The target was glutaredoxin from Desulfovibrionaceae.

Target sequence: MIDVLEEIMNRKITLYALSTCTHCHNVGTLLEELLGPKGFTHIYVDRLSGDERNITMRALRTKNPEMSFPTTVIGDKVITGEKLDVIRKLVEEASPQK

Starting minibinder sequence: LEHFIRIAKRYMKSKDEAIFKIGAQLLLSVLKDYIAAGMSVDEFRSIYRKYRNRVRREDPDLAREIERLLAEN

Modelled complex:
């Protein structure tokens, strides 16, 4: 059996945000409600430094070439903007346990 | 790559510090790609010269990294 860890990692949810962005805050609030504050990775891209900044910037360029914020990644799906209904649906599909 | 340079330039015009920092960080990210590909970095020198004082003020570590790469290439 391919272990459950691989399935959990495929459900990883990441929010790319700016610290001063209202739309980013609204998406973050939804994700905290759905998953809890530690149930997803919340990255304030404008606050990063060093190697983490460089790695994150390359990842964001690949996932969202428009470089818009917020960018929410759920598994292999990329959602740009404050699309709360779409995000909720995809999070529920990726994490069937509610 | 030219797409990301356009975005970086647009963001670096912003009065919003967070947007500006994203623009400068994107400029660095694309600069690294140009260097790795052996391409000229003259456009990056031109863009950075315009915003150098602001980058230095708002993110000194980012400024040092960009300036090091431009000096080396």
């Amino acid at each position: 059996m391919i272990d459950v860890l691989e399935e959990i990692m495929n459900r990883k949810i990441t929010l790319y945000a700016l610290s001063t962005c209202t739309h980013c805050h609204n998406v973050g609030t939804l994700l905290e409600e759905l998953l809890g504050p530690k149930g997803f990775t919340h990255i304030y891209v404008d606050r990063l430094s060093g190697d983490e900044r460089n790695i994150t910037m390359r990842a964001l360029r690949t996932k969202n070439p428009e470089m818009s914020f917020p960018t929410t990644v759920i598994g292999d799906k990329v959602i740009t903007g404050e699309k709360l209904d779409v995000i909720r649906k995809l999070v529920e599909e990726a994490s069937p346990q509610k | 790559l030219e797409h990301f340079i356009r975005i970086a330039k647009r963001y670096m015009k912003s009065k919003d510090e967070a947007i500006f920092k994203i623009g400068a960080q994107l400029l660095l990210s694309v600069l690294k790609d140009y260097i790795a590909a052996g391409m000229s970095v003259d456009e990056f020198r031109s863009i950075y010269r315009k915003y150098r004082n602001r980058v230095r003020r708002e993110d000194p570590d980012l400024a040092r990294e960009i300036e090091r790469l431009l000096a080396e290439n």

Every structure and binding outcome described here came from computational prediction, with nothing measured experimentally.

## Candidate 1: Gln25Met

Gln25Met was predicted to improve binding over the starting design. On binder helix 2, glutamine had rested against target Arg53 and Met57; methionine kept these neighbours and also reached Val45. A flexible, nonpolar side chain probably suited this largely hydrophobic patch better than an amide. This candidate became the reference.

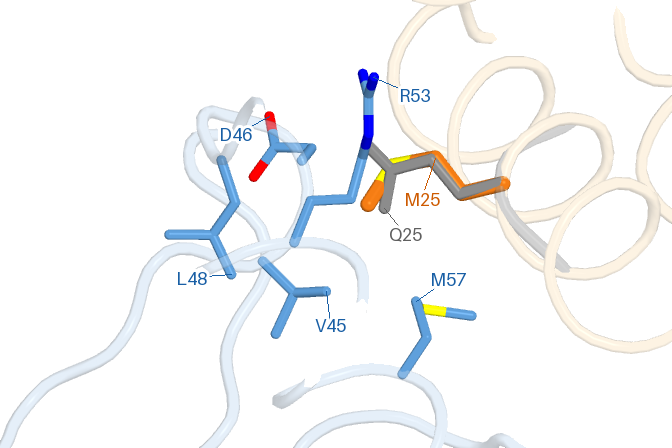
Binder Gln25Met with target Val45, Asp46, Leu48, Arg53 and Met57, showing the old side chain in gray, the new in orange and target residues in blue. Here and below, any dashes link polar atoms that lie close in one sampled model; the discussion ignores those that don't recur across predictions.

## Candidate 2: Ile22Tyr and Glu65Ile

Together, Ile22Tyr and Glu65Ile were predicted to impair binding. On helix 2, Ile22 had nestled against target Leu18, Val45, Asp46 and Phe69. Tyrosine exchanged Asp46 for Met57 and Met67, hydrogen bonding to the latter's backbone. On helix 4, Ile65 lost glutamate's salt bridge to target Arg53 and hydrogen bond to Asn54. Binder Asp16 gained contact with target Thr20. Neither substitution could be blamed alone, and both were dropped.

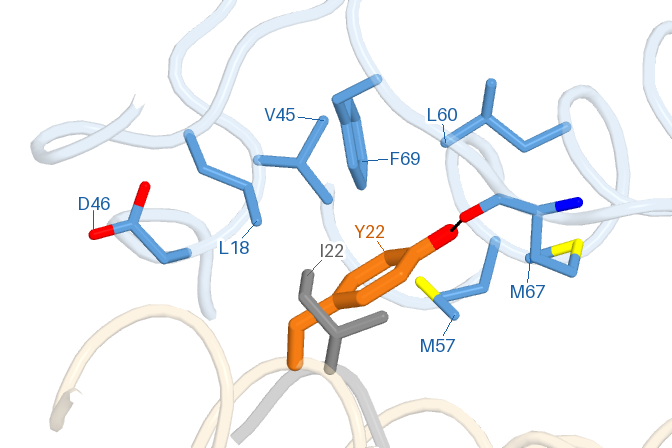
Binder Ile22Tyr with target Leu18, Val45, Asp46, Met57, Met67 and Phe69.

## Candidate 3: Glu65Lys

Glu65Lys left predicted binding about the same. Lysine gave up the links to target Arg53 and Asn54, while binder Met25 lost target Val45 and binder Leu62 lost target Arg53. These contacts seemed dispensable in this background. The reference stayed unchanged.

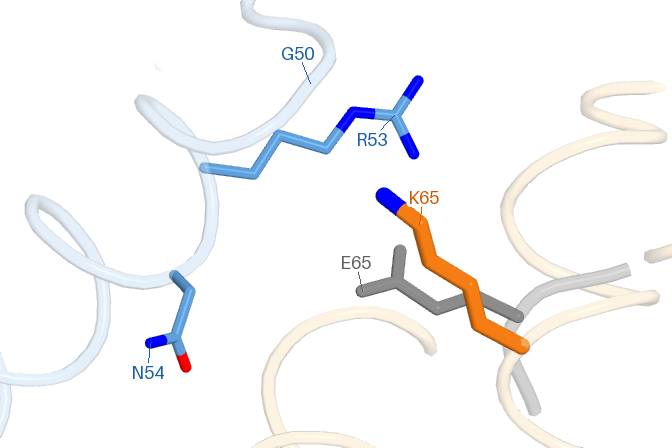
Binder Glu65Lys with target Gly50, Arg53 and Asn54.

## Candidate 4: Asp16Trp

Asp16Trp was predicted to impair binding severely. Asp16, in a binder loop, had only grazed target Thr20, and the variant could not be placed reliably on the target. The loop may have been unable to accommodate a bulky ring, though the contacts did not establish a cause. Aspartate was kept.

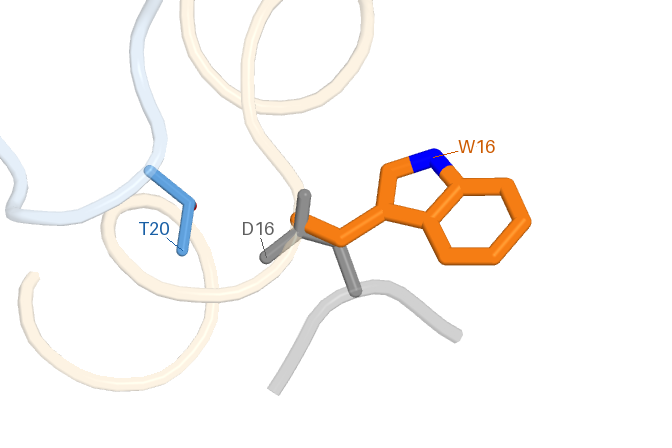
Binder Asp16Trp, overlaid on the earlier design's pose, with target Thr20.

## Candidate 5: Asp16Glu and Ile47Met

Predicted binding was essentially unchanged by Asp16Glu with Ile47Met. Glu16 made no lasting target contact, nor did either residue at position 47 on helix 3. The loop apparently tolerated another acid more readily than tryptophan. Neither substitution was carried forward.

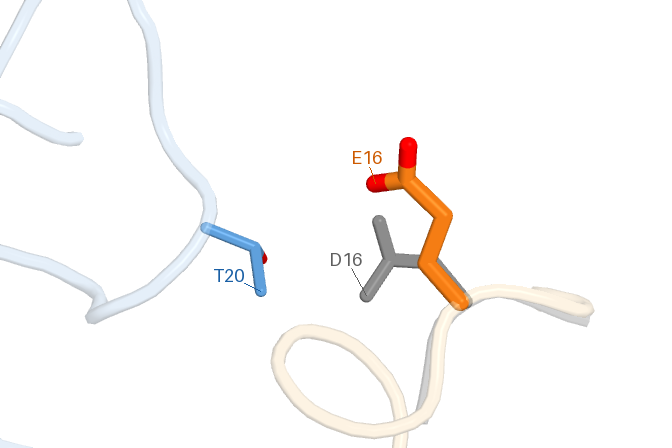
Binder Asp16Glu with target Thr20.

## Candidate 6: Leu26Phe and Leu62Arg

Combining Leu26Phe with Leu62Arg was predicted to impair binding greatly. Leu26 on helix 2 had sat against target Met57, Arg61 and Met67, and Leu62 on helix 4 against target Arg53. No dependable arrangement of the complex emerged. Crowding by phenylalanine and repulsion between arginines were both plausible but could not be separated. Both leucines stayed.

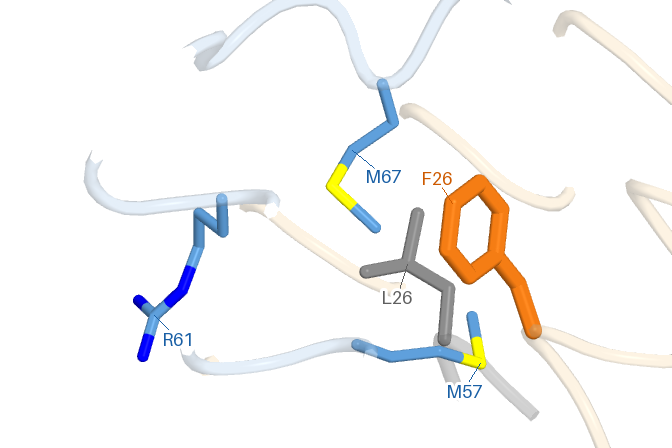
Binder Leu26Phe with target Met57, Arg61 and Met67.

## Candidate 7: Ser29Asp and Asp61Glu

The pair Ser29Asp and Asp61Glu was predicted to improve binding. On helix 2, Ser29 had hydrogen bonded to target Arg61. Aspartate formed salt bridges with target Arg58 and Arg61, adding packing and a backbone hydrogen bond with Arg58. On helix 4, the longer Glu61 turned a marginal contact with target Arg53 into a salt bridge.

Binder Met25 shifted from target Val45 to Asp46, while binder Lys32 and Asp59 lost their respective links to target Asn54 and Arg53. Better pairing with the arginines probably outweighed the losses, although neither substitution was tested alone. Both entered the new reference.

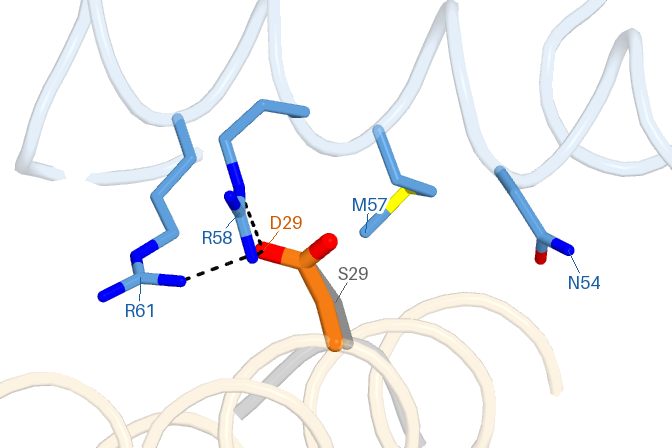
Binder Ser29Asp with target Asn54, Met57, Arg58 and Arg61.

## Candidate 8: Phe4Val

Phe4Val was predicted to impair binding. The ring on helix 1 had spanned target Arg61, Pro65 and Met67, whereas valine reached only Arg61. Binder Ile7 also lost target Met67, and binder His3 switched its hydrogen bond from target Pro65 to Glu66. New hydrogen bonds elsewhere apparently could not replace the packing, and Phe4 remained.

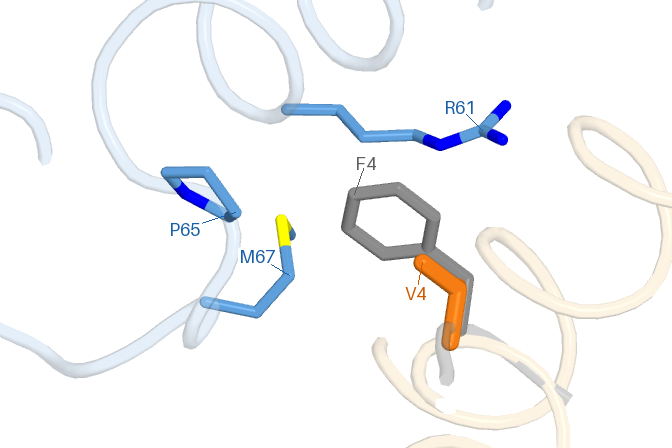
Binder Phe4Val with target Arg61, Pro65 and Met67.

## Candidate 9: Leu28Val

Leu28Val impaired predicted binding. Leu28 on helix 2 had only brushed target Arg53 and Asn54, and valine made no persistent contact. However, binder Glu61 and Glu65 lost their salt bridges to target Arg53, and binder Lys21 brought a positive charge near it. The β-branched valine, less suited to helices, may have shifted its surroundings. Leucine was retained.

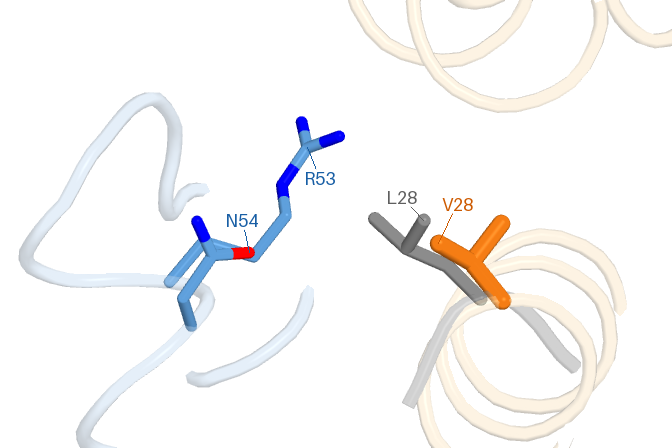
Binder Leu28Val with target Arg53 and Asn54.

## Candidate 10: Glu65Lys

On the reference now carrying Asp29 and Glu61, Glu65Lys was predicted to impair binding. Lysine again lost the bonds to target Arg53 and Asn54, and merely skimmed Gly50 and Asn54. Binder Asp59 regained target Arg53, while binder Met25 lost target Asp46. The contrast with candidate 3 suggested that the cost of reversing this charge depended on the surrounding residues. Glutamate stayed.

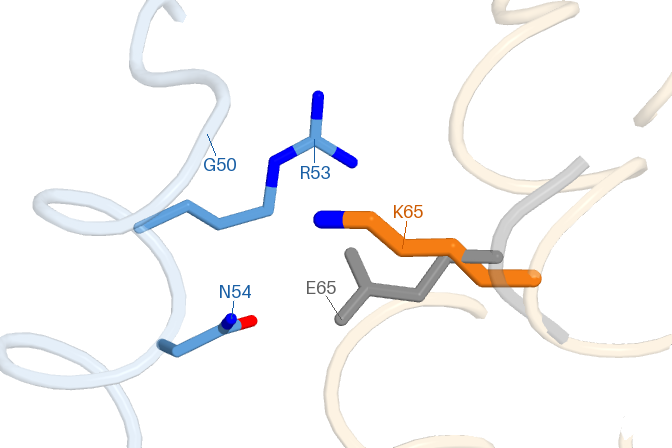
Binder Glu65Lys with target Gly50, Arg53 and Asn54.

## Candidate 11: Asp29Glu

A large impairment of binding was predicted for Asp29Glu. Glutamate kept the salt bridge to target Arg61 and touched Met57, but lost all contact with Arg58. Binder Glu61 and Glu65 also lost their bridges to target Arg53. With charge unchanged, the extra methylene probably misplaced the carboxylate. Asp29 was kept.

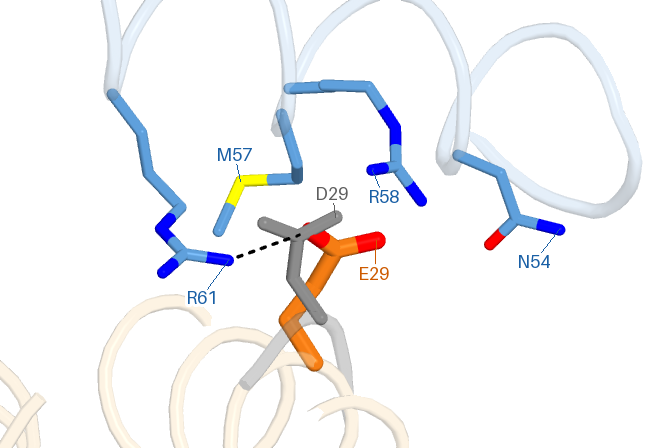
Binder Asp29Glu with target Asn54, Met57, Arg58 and Arg61.

## Candidate 12: Lys21Thr

Lys21Thr was predicted to impair binding. On helix 2, both residues made only glancing contact with target Asp46, which binder Met25 no longer reached in the variant. Lysine may have offered longer-range attraction to that acid, but the contacts gave no clear explanation. The substitution was dropped.

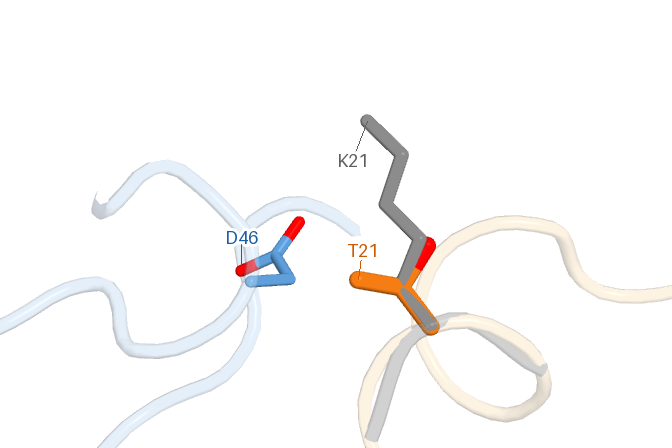
Binder Lys21Thr with target Asp46.

## Candidate 13: Met25Gln

The reversion Met25Gln was predicted to impair binding sharply. Glutamine still lay against target Arg53 and Met57 and added hydrogen bonds to Arg53 and Asn54, but lost Asp46. Binder Asp29 lost its salt bridge to target Arg58, and binder Ile7 and Ile19 parted from target Met67 and Leu18, respectively. As in candidate 1, nonpolar packing seemed more valuable here than an amide, and methionine remained.

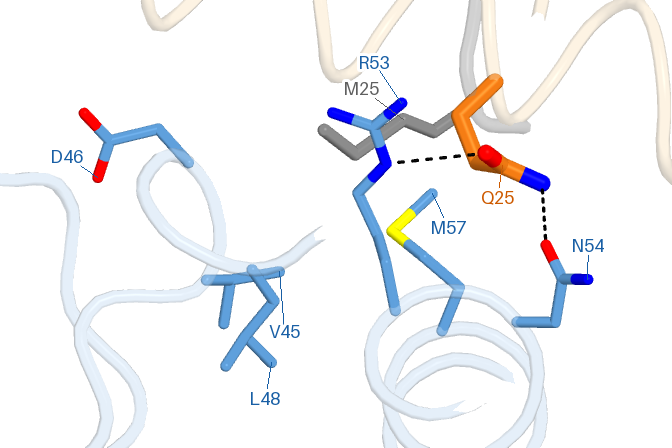
Binder Met25Gln with target Val45, Asp46, Leu48, Arg53, Asn54 and Met57.

## Candidate 14: Glu65Gln

Predicted binding was impaired by Glu65Gln. The neutral amide preserved the hydrogen bond to target Asn54 but not the salt bridge to Arg53. This suggested that the charge mattered in this reference, although binder Ile19 and Met25 also lost some packing. Glutamate was retained.

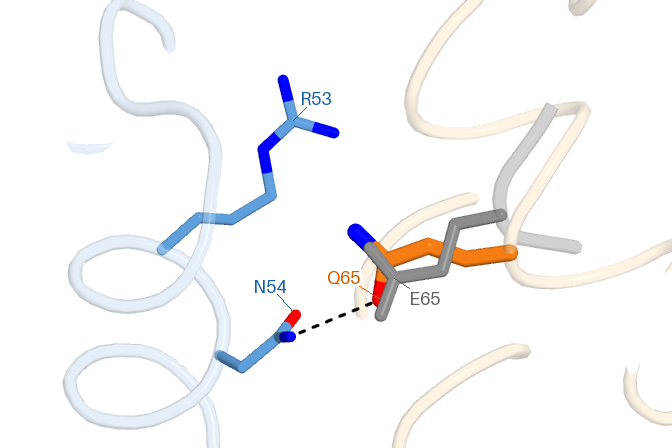
Binder Glu65Gln with target Arg53 and Asn54.

## Candidate 15: Phe4Tyr

Phe4Tyr made no appreciable difference to predicted binding. Tyrosine covered target Arg61, Pro65 and Met67 as phenylalanine had, and added a hydrogen bond to that arginine's backbone. Taken with Phe4Val, this pointed to the ring as the useful feature. The reference kept Phe4.

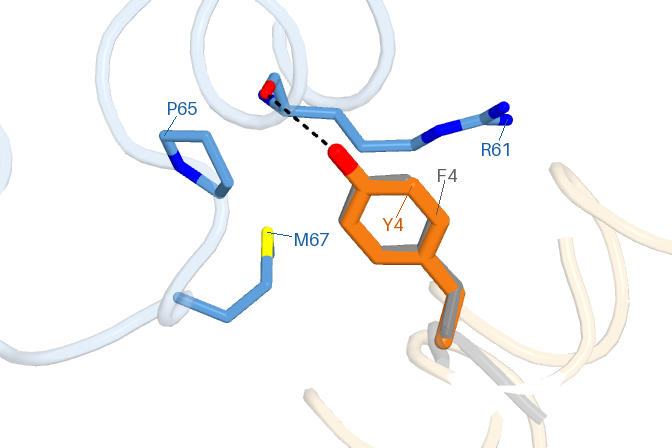
Binder Phe4Tyr with target Arg61, Pro65 and Met67.

## Candidate 16: His3Met

His3Met was predicted to impair binding. Histidine on helix 1 had hydrogen bonded to the backbone of target Pro65, which methionine only grazed. Binder Ile19 also lost target Leu18. The missing side-chain donor was a likely cause, and histidine stayed.

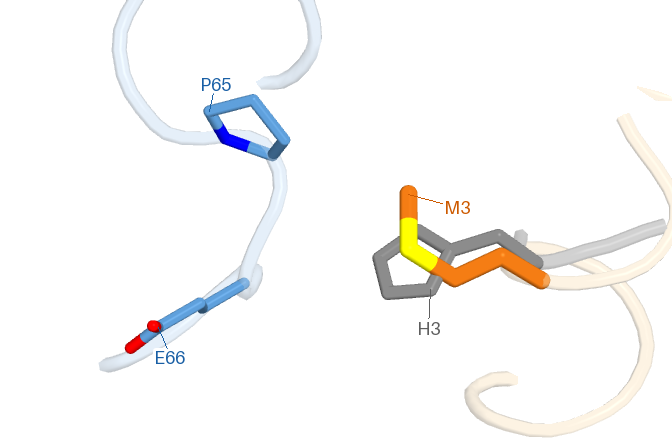
Binder His3Met with target Pro65 and Glu66.

## Candidate 17: Lys32Phe

Lys32Phe was predicted to improve binding. Lysine on helix 2 had scarcely reached target Asn54, whereas phenylalanine settled against it. Binder Glu61 gained a hydrogen bond to the backbone of target Gly50, while binder Glu65 lost its bonds to target Arg53 and Asn54. Added packing and less positive charge near the target's arginines may have compensated. This candidate became the reference.

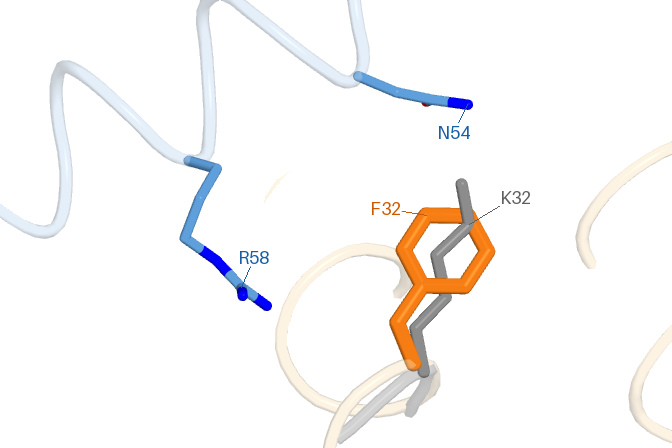
Binder Lys32Phe with target Asn54 and Arg58.

## The resulting design

Candidate 17 was the best overall, carrying Gln25Met, Ser29Asp, Lys32Phe and Asp61Glu. It was predicted to bind far better than the starting design, with a confidently modelled interface.

Final sequence: LEHFIRIAKRYMKSKDEAIFKIGAMLLLDVLFDYIAAGMSVDEFRSIYRKYRNRVRREDPELAREIERLLAEN

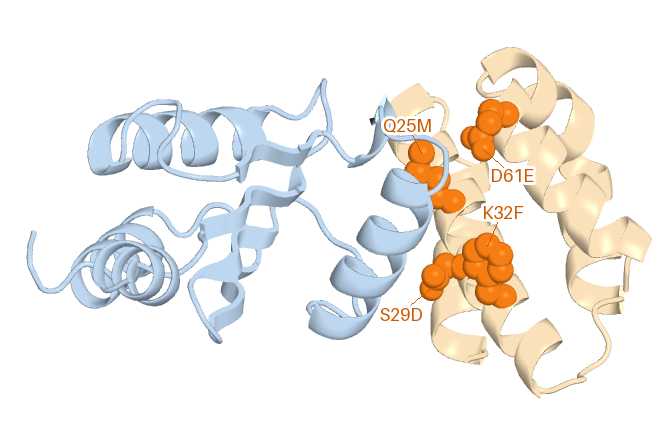
The whole final complex, with the target pale blue, the binder pale orange and side chains that differ from the start as orange spheres.

## What the predictions favored

The predictions favored nonpolar packing beside well-placed acids. On binder helix 2, Ala18, Ile22, Met25 and Leu26 covered the target surface around Leu18, Val45, Asp46, Met57, Met67 and Phe69. Methionine was preferred to glutamine at binder position 25, and phenylalanine to lysine at 32. Helix 1 did best with a hydrogen-bonding histidine at 3 and an aromatic ring at 4, while its Ile7 and Tyr11 engaged target Met67.

Target Arg58 and Arg61 paired with binder Asp29 and Asp33, with the shorter acid strongly favored at 29. Target Arg53 was met by binder Glu61 and Leu62, whereas the value of an acid at binder position 65 depended on context.

The binder changes to avoid were valine at 4 or 28, methionine at 3, tryptophan at 16, threonine at 21, glutamine at 25 and glutamate at 29. Ile22Tyr with Glu65Ile, and Leu26Phe with Leu62Arg, were disfavored as pairs. Even positions that hardly met the target could be sensitive, and an extra hydrogen bond did not by itself ensure better predicted binding.